# A nanobody against bacterial inorganic triphosphatase

The surface we are looking at belongs to a bacterial inorganic triphosphatase. It is built mostly from strands and their adjoining loops, with aromatic and aliphatic side chains lying among charged ones.

Here is the target: MAQEIERKFLVKEELWRPQDGGQTIRQGYLVSSAALSVRVRRYGAQAFLTIKGPKKGMVRDEYEYPIAPADADELLDTLCIQPVIDKTRYASMFAGREWVVDVFAGVNAGLVLAEVELESEDAELLLPDWAGLEVTDDVRYLNANLALKPFSRW

And here is the starting nanobody: QLQLVETGGGLVKPGGSLRLSCVVSGFTVSDYGMAWVRQAPGKELEWVSTIYPKYGVAYYEDSVRGRFTISTDNAKNTLYLQMSSLKPEDTAVYYCARERPKIPNPYLRLGPWGQGTQVTVSS

All structures and binding outcomes here are computed, and none is measured. Numbering runs sequentially along each chain, without an antibody scheme.

At the outset, the binder's CDR2 loop gathers Tyr52, Tyr55, Val57 and Tyr59 around the target stretch from Tyr65 to Pro69, while framework Trp47 rests on target Ala45. From CDR3, Lys102 forms a salt bridge with target Glu117. We compare each candidate with the current lead, which is initially this starting design.

1. With Tyr55Arg and Asn105Leu, the binder is expected to bind less tightly. In the current lead, Tyr55 lies against target Tyr65 and Pro66, while Asn105, in CDR3, only grazes target Tyr43, Ala91 and Glu98. A flexible, charged arginine may be a poor substitute for a ring lying against other rings. But the candidate cannot be placed reliably, and either mutation could be responsible.

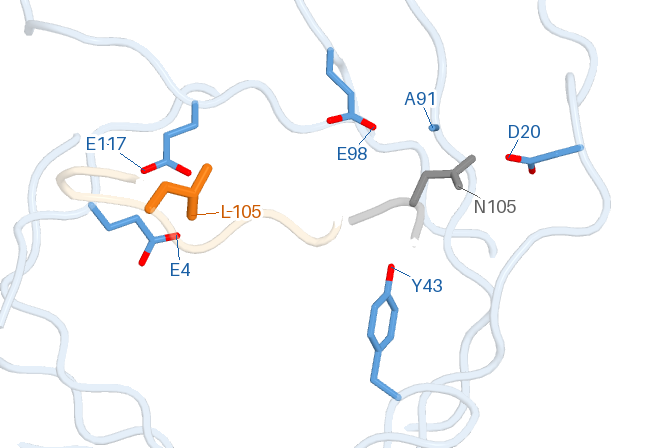
Asn105Leu is laid onto the earlier design's pose, with the old side chain gray, the new one orange, and target residues, including Tyr43, Ala91 and Glu98, blue. Each close-up shows one of several predicted models, with close polar atoms joined by dashes; the text goes by what most predictions agree on, which may be fewer bonds.

2. With Tyr59Ser and Leu108Ala introduced, the predicted affinity for the target falls. Binder Tyr59 does two jobs: it presses against target Gln46, Pro66 and Pro69, and it hydrogen-bonds to the backbone of Ala47 and Ile67. Leu108, in CDR3, touches target Met93 and Glu98. Both replacements are probably too short to reach those partners, although their positions are uncertain. We keep the starting design.

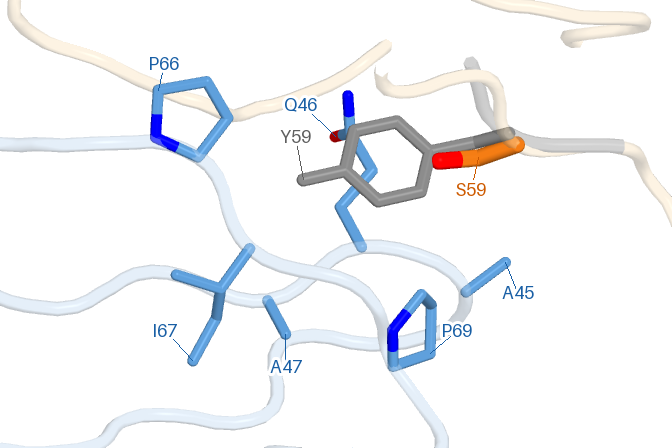
Tyr59Ser is shown with target Gln46, Ala47, Pro66, Ile67 and Pro69.

3. What Pro101Glu and Pro104Asn produce, both in CDR3, is tighter predicted binding. Position 101 has no lasting contact with the target before or after. Pro104 makes a backbone hydrogen bond to target Tyr43 and touches Val100, whereas asparagine merely brushes Glu4, Arg41, Tyr43 and Glu117. The contacts do not explain the gain, though removing two prolines may let the loop settle differently. Both mutations go forward.

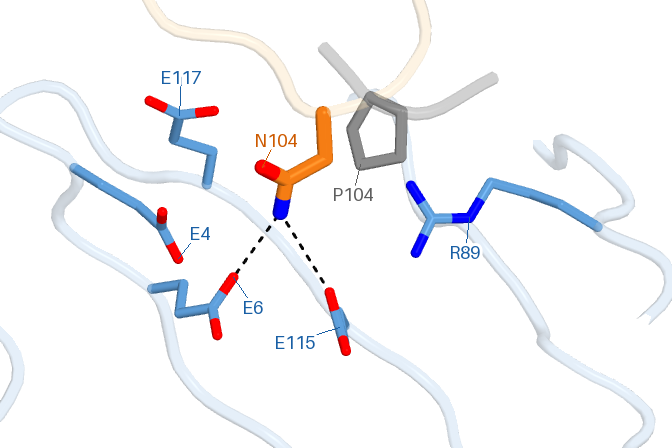
Pro104Asn is shown with the old binder laid onto the new pose, near target Glu4, Glu6, Arg89, Glu115 and Glu117.

4. The mutations are Tyr52Phe and Tyr59Ser, and the computed verdict is strongly destabilizing for binding. Binder Tyr52 now sits against target Phe48 and Pro66. Phenylalanine keeps its ring but drops the hydroxyl, while serine at 59 gives up both ring and reach. With no dependable structure for this candidate, we can only infer that CDR2 loses its fit around target Pro66.

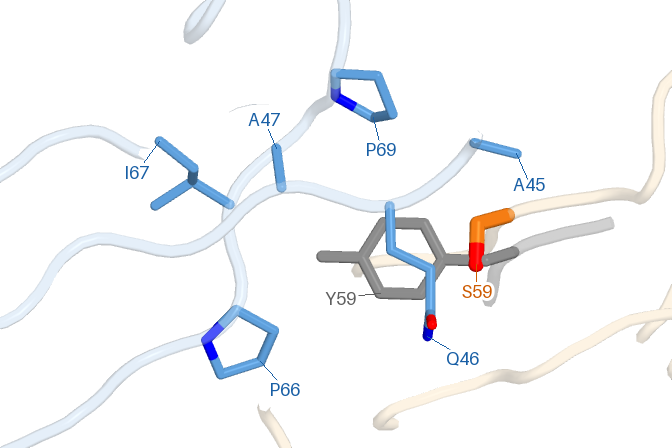
Tyr59Ser appears beside target Ala45, Gln46, Ala47, Pro66, Ile67 and Pro69.

5. Predicted affinity following Tyr52Lys and Pro106Ala turns out much lower. Both original residues lean on target Phe48, with Tyr52 also meeting Pro66, and Pro106, from CDR3, also meeting Tyr43. Lysine brings a charge to this largely nonpolar patch, and alanine offers less surface and rigidity than proline. Either could hurt, and the new arrangement is unresolved.

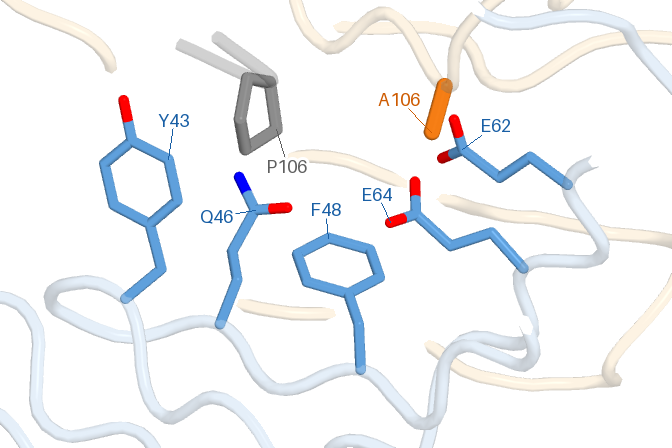
Pro106Ala is laid onto the earlier design's pose, near target Tyr43, Gln46, Phe48 and Glu64.

6. With Tyr52Phe and Tyr59Glu, the binder is expected to bind far less tightly. Recall that binder Tyr59 reaches the backbone of target Ala47 and Ile67. A charged glutamate cannot donate a hydrogen bond as that hydroxyl can, and it has no flat face for the target's prolines. That is a plausible cause, but no clear binding mode emerges, and the hydroxyl at 52 is missing too.

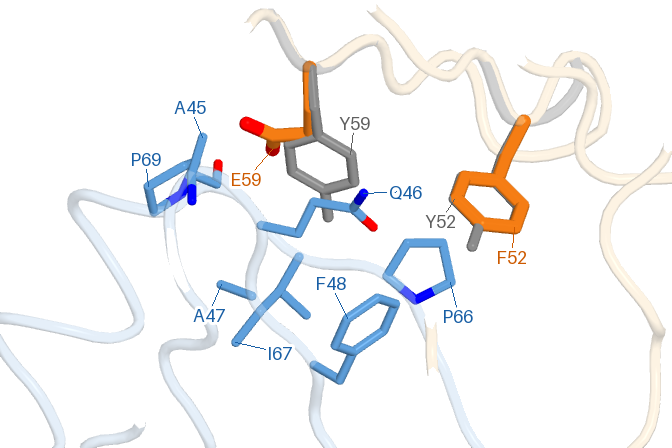
Tyr59Glu and Tyr52Phe are laid onto the earlier design's pose, with target Ala47, Phe48, Pro66, Ile67 and Pro69.

7. With Val57Ile and Asn104Pro introduced, the modelled affinity rises. Valine at 57 only skims target Pro66, while isoleucine, one carbon larger, settles against Pro66, Ile67 and Ala68. The binder shifts, and the restored Pro104 replaces asparagine's glancing contacts with packing against target Phe48, Glu64 and Pro66. Binder Tyr107 leaves target Gln23 and hydrogen-bonds to Arg41, while binder Leu108 leaves target Glu98. Fuller coverage around Pro66 may explain the gain, though we cannot divide the credit. This becomes the current lead.

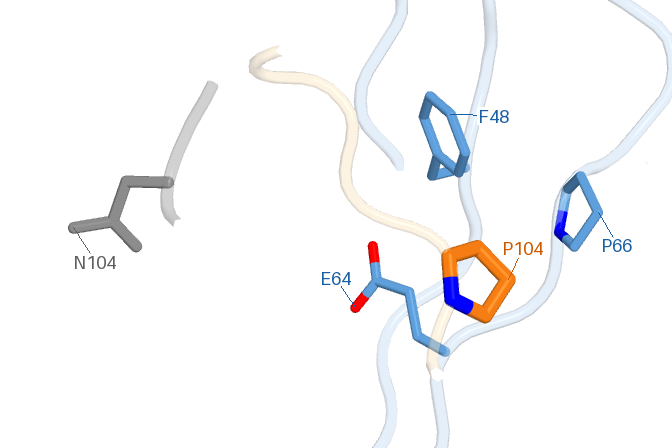
Asn104Pro is shown with the old binder laid onto the new pose, beside target Phe48, Glu64 and Pro66.

8. What Tyr52Leu and Tyr55Leu produce is much weaker predicted binding. Between them, these CDR2 tyrosines cover target Phe48, Tyr65 and Pro66. Leucine is hydrophobic, but it is shorter, branched and without a flat face. We cannot say where the leucines end up, but the result suggests that nonpolar character alone is insufficient at one or both positions.

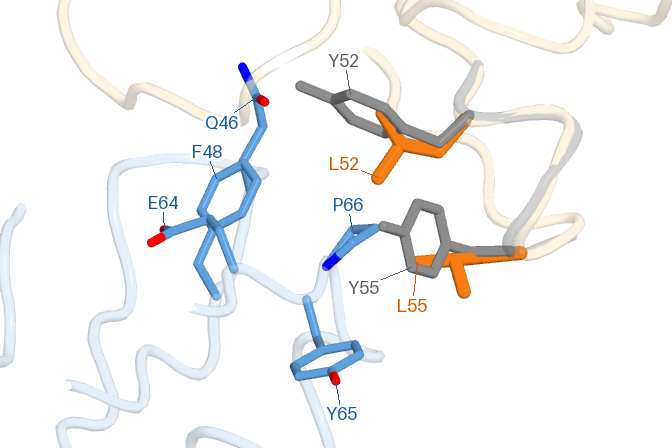
Tyr55Leu and Tyr52Leu are laid onto the earlier design's pose, near target Phe48, Tyr65 and Pro66.

9. For Tyr52Asn with Tyr107Arg, the computed verdict is strongly destabilizing for binding. Asparagine removes the ring that meets target Phe48 and Pro66. In CDR3, Tyr107 hydrogen-bonds to target Arg41, so an arginine there could bring two positive charges together. That repulsion remains a conjecture, since the candidate has no trustworthy placement.

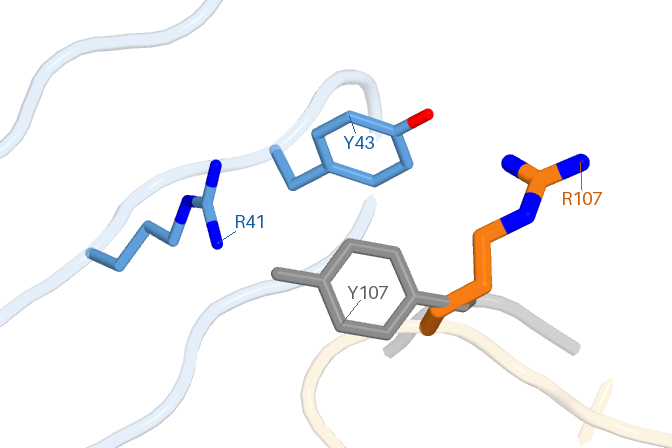
Tyr107Arg is laid onto the earlier design's pose, beside target Arg41 and Tyr43.

10. Predicted affinity following Ile57Val and Pro106Leu turns out far lower. Valine keeps target Pro66 but lets go of Ile67 and Ala68. Binder Pro106 rests on target Phe48, whereas leucine finds no consistent partner. The binder shifts, and its Tyr107 loses the hydrogen bond to target Arg41. Proline may be shaping CDR3 as well as making contact, though the shorter side chain at 57 could share the blame.

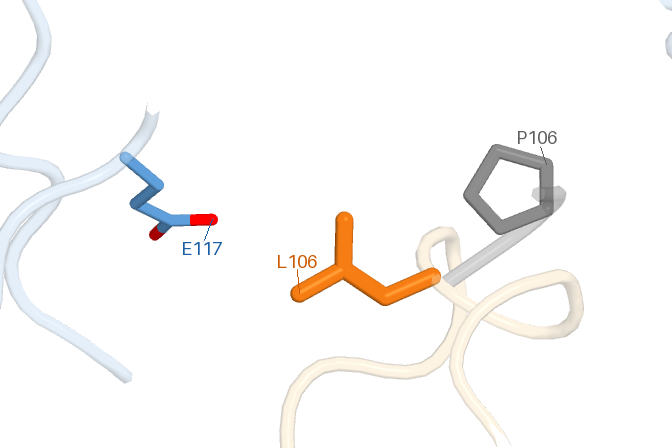
Pro106Leu is shown with the old binder laid onto the new pose, together with target Glu117.

11. With Tyr55Phe and Pro104Ser, the binder is expected to bind less tightly. Phenylalanine preserves the contacts with target Tyr65 and Pro66. Serine, however, abandons Phe48, Glu64 and Pro66 for faint contact with Tyr43 and Arg89. As the binder moves, its Ile103, Pro106 and Tyr107 lose target Glu64, Phe48 and Arg41, respectively. A new salt bridge from binder Arg109 to target Glu64 apparently cannot compensate. The contacts point toward position 104, without isolating it.

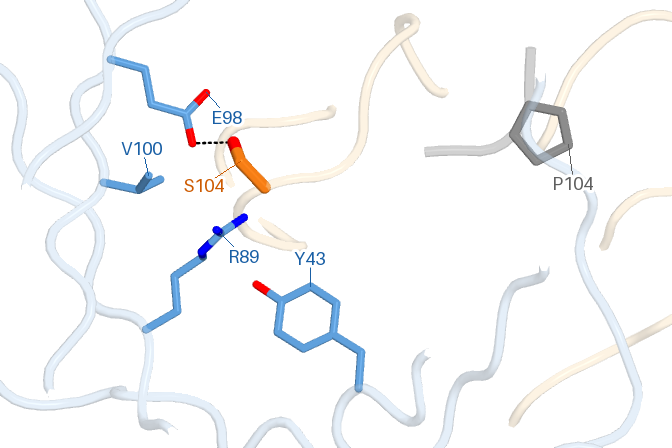
Pro104Ser is shown with the old binder laid onto the new pose, near target Tyr43, Arg89, Glu98 and Val100.

12. With Tyr52Met and Leu108Ser introduced, the predicted affinity falls steeply. Leu108 has no persistent target contact in the current lead, so suspicion falls on position 52, where flexible methionine may cover target Phe48 and Pro66 less well than a ring. The new contacts are uncertain, however, and serine could affect CDR3 indirectly.

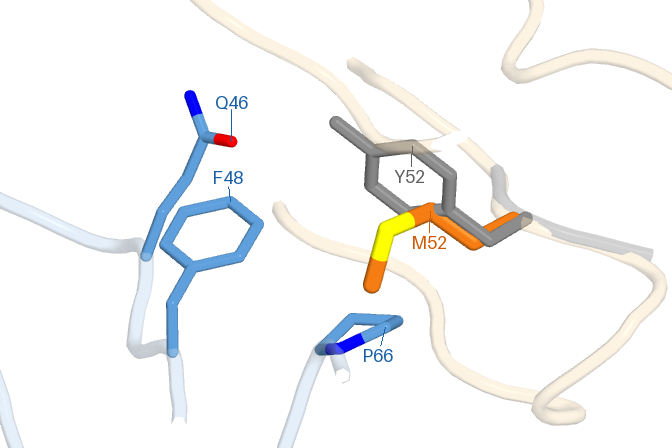
Tyr52Met is laid onto the earlier design's pose, with target Gln46, Phe48 and Pro66.

13. What Ile57Met and Ile103Tyr produce is tighter predicted binding. Methionine keeps the same target partners, Pro66, Ile67 and Ala68. In CDR3, Ile103 touches target Glu64, whereas the longer tyrosine reaches Ala2 and hydrogen-bonds to Glu117. Elsewhere, binder Arg100 gains a salt bridge with target Glu98, Leu108 returns to that glutamate, and Arg109 meets target Met93. A broader CDR3 interface is a likely reason, although methionine may contribute. Both mutations enter the current lead.

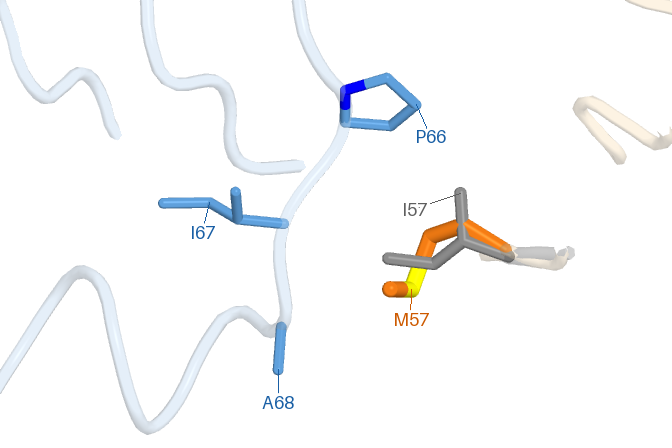
Ile57Met is shown with the old binder laid onto the new pose, beside target Pro66, Ile67 and Ala68.

14. The mutations are Pro106Tyr and Leu108Glu, and the computed verdict is strongly destabilizing for binding. Pro106 touches both target Tyr43 and Phe48, but tyrosine retains only Tyr43. Glu108 still contacts target Glu98, now setting one negative charge beside another. The binder shifts: Arg100 loses its salt bridge, and Tyr103 and Pro104 part from target Ala2 and Pro66, respectively. Repulsion and a reshaped loop may both contribute.

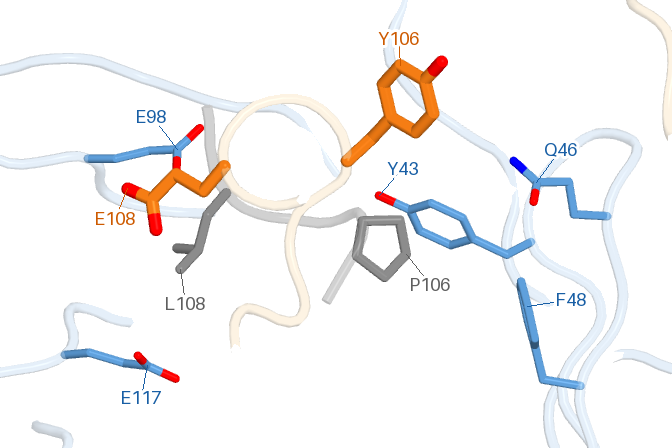
Pro106Tyr and Leu108Glu are shown with target Tyr43, Gln46, Phe48, Glu98 and Glu117.

15. Predicted affinity following Tyr52Asn and Tyr103Lys turns out much lower. The binder gives up one tyrosine that covers target Phe48 and Pro66, and another that engages Ala2 and Glu117. Lysine could in principle pair with that glutamate, but there is no reliable structure to support this, and any attraction seems too small to offset the losses. The current lead stays.

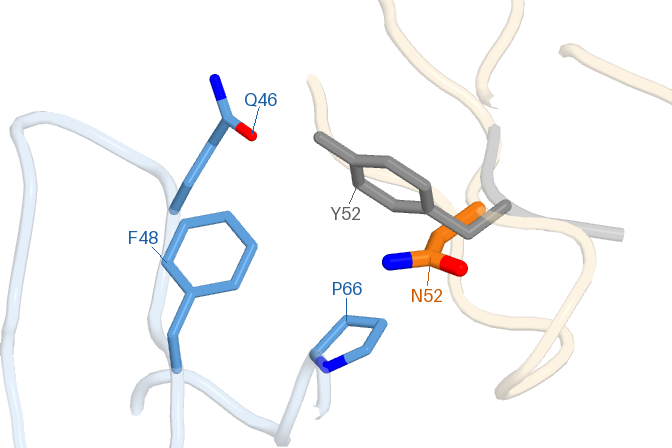
Tyr52Asn is laid onto the earlier design's pose, near target Gln46, Phe48 and Pro66.

The best design overall is candidate 13, which differs from the start by Val57Met, Pro101Glu and Ile103Tyr. It is predicted to bind far more tightly than the starting nanobody, with moderate confidence in the modelled interface.

Here is its sequence: QLQLVETGGGLVKPGGSLRLSCVVSGFTVSDYGMAWVRQAPGKELEWVSTIYPKYGMAYYEDSVRGRFTISTDNAKNTLYLQMSSLKPEDTAVYYCAREREKYPNPYLRLGPWGQGTQVTVSS

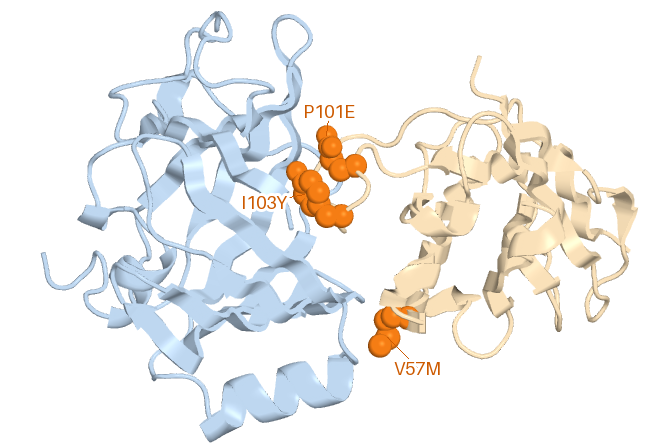
The whole final complex is shown with the target pale blue, the binder pale orange, and the side chains that differ from the start as orange spheres.

So what does this target want? Because the mutations come in pairs, advice on any single position is an inference. In CDR2, the predictions favor rings gathered around target Pro66: Tyr52 against Phe48, an aromatic residue at 55 against Tyr65, and Tyr59 reaching the backbone of Ala47 and Ile67. At 57, they favor a nonpolar side chain larger than valine, such as methionine or isoleucine.

In CDR3, they favor prolines at 104 and 106 against target Phe48, with tyrosines at 103 and 107 hydrogen-bonding to target Glu117 and Arg41. Binder Arg100, Leu108 and Arg109 complete the interface around target Glu98, while Glu101 has no evident contact role. The predictions argue against replacing Tyr52, since every candidate that does so fares far worse. They also discourage a small or acidic residue at 59, any of the tested replacements for Pro106, and like charges facing target Glu98 or, less certainly, Arg41.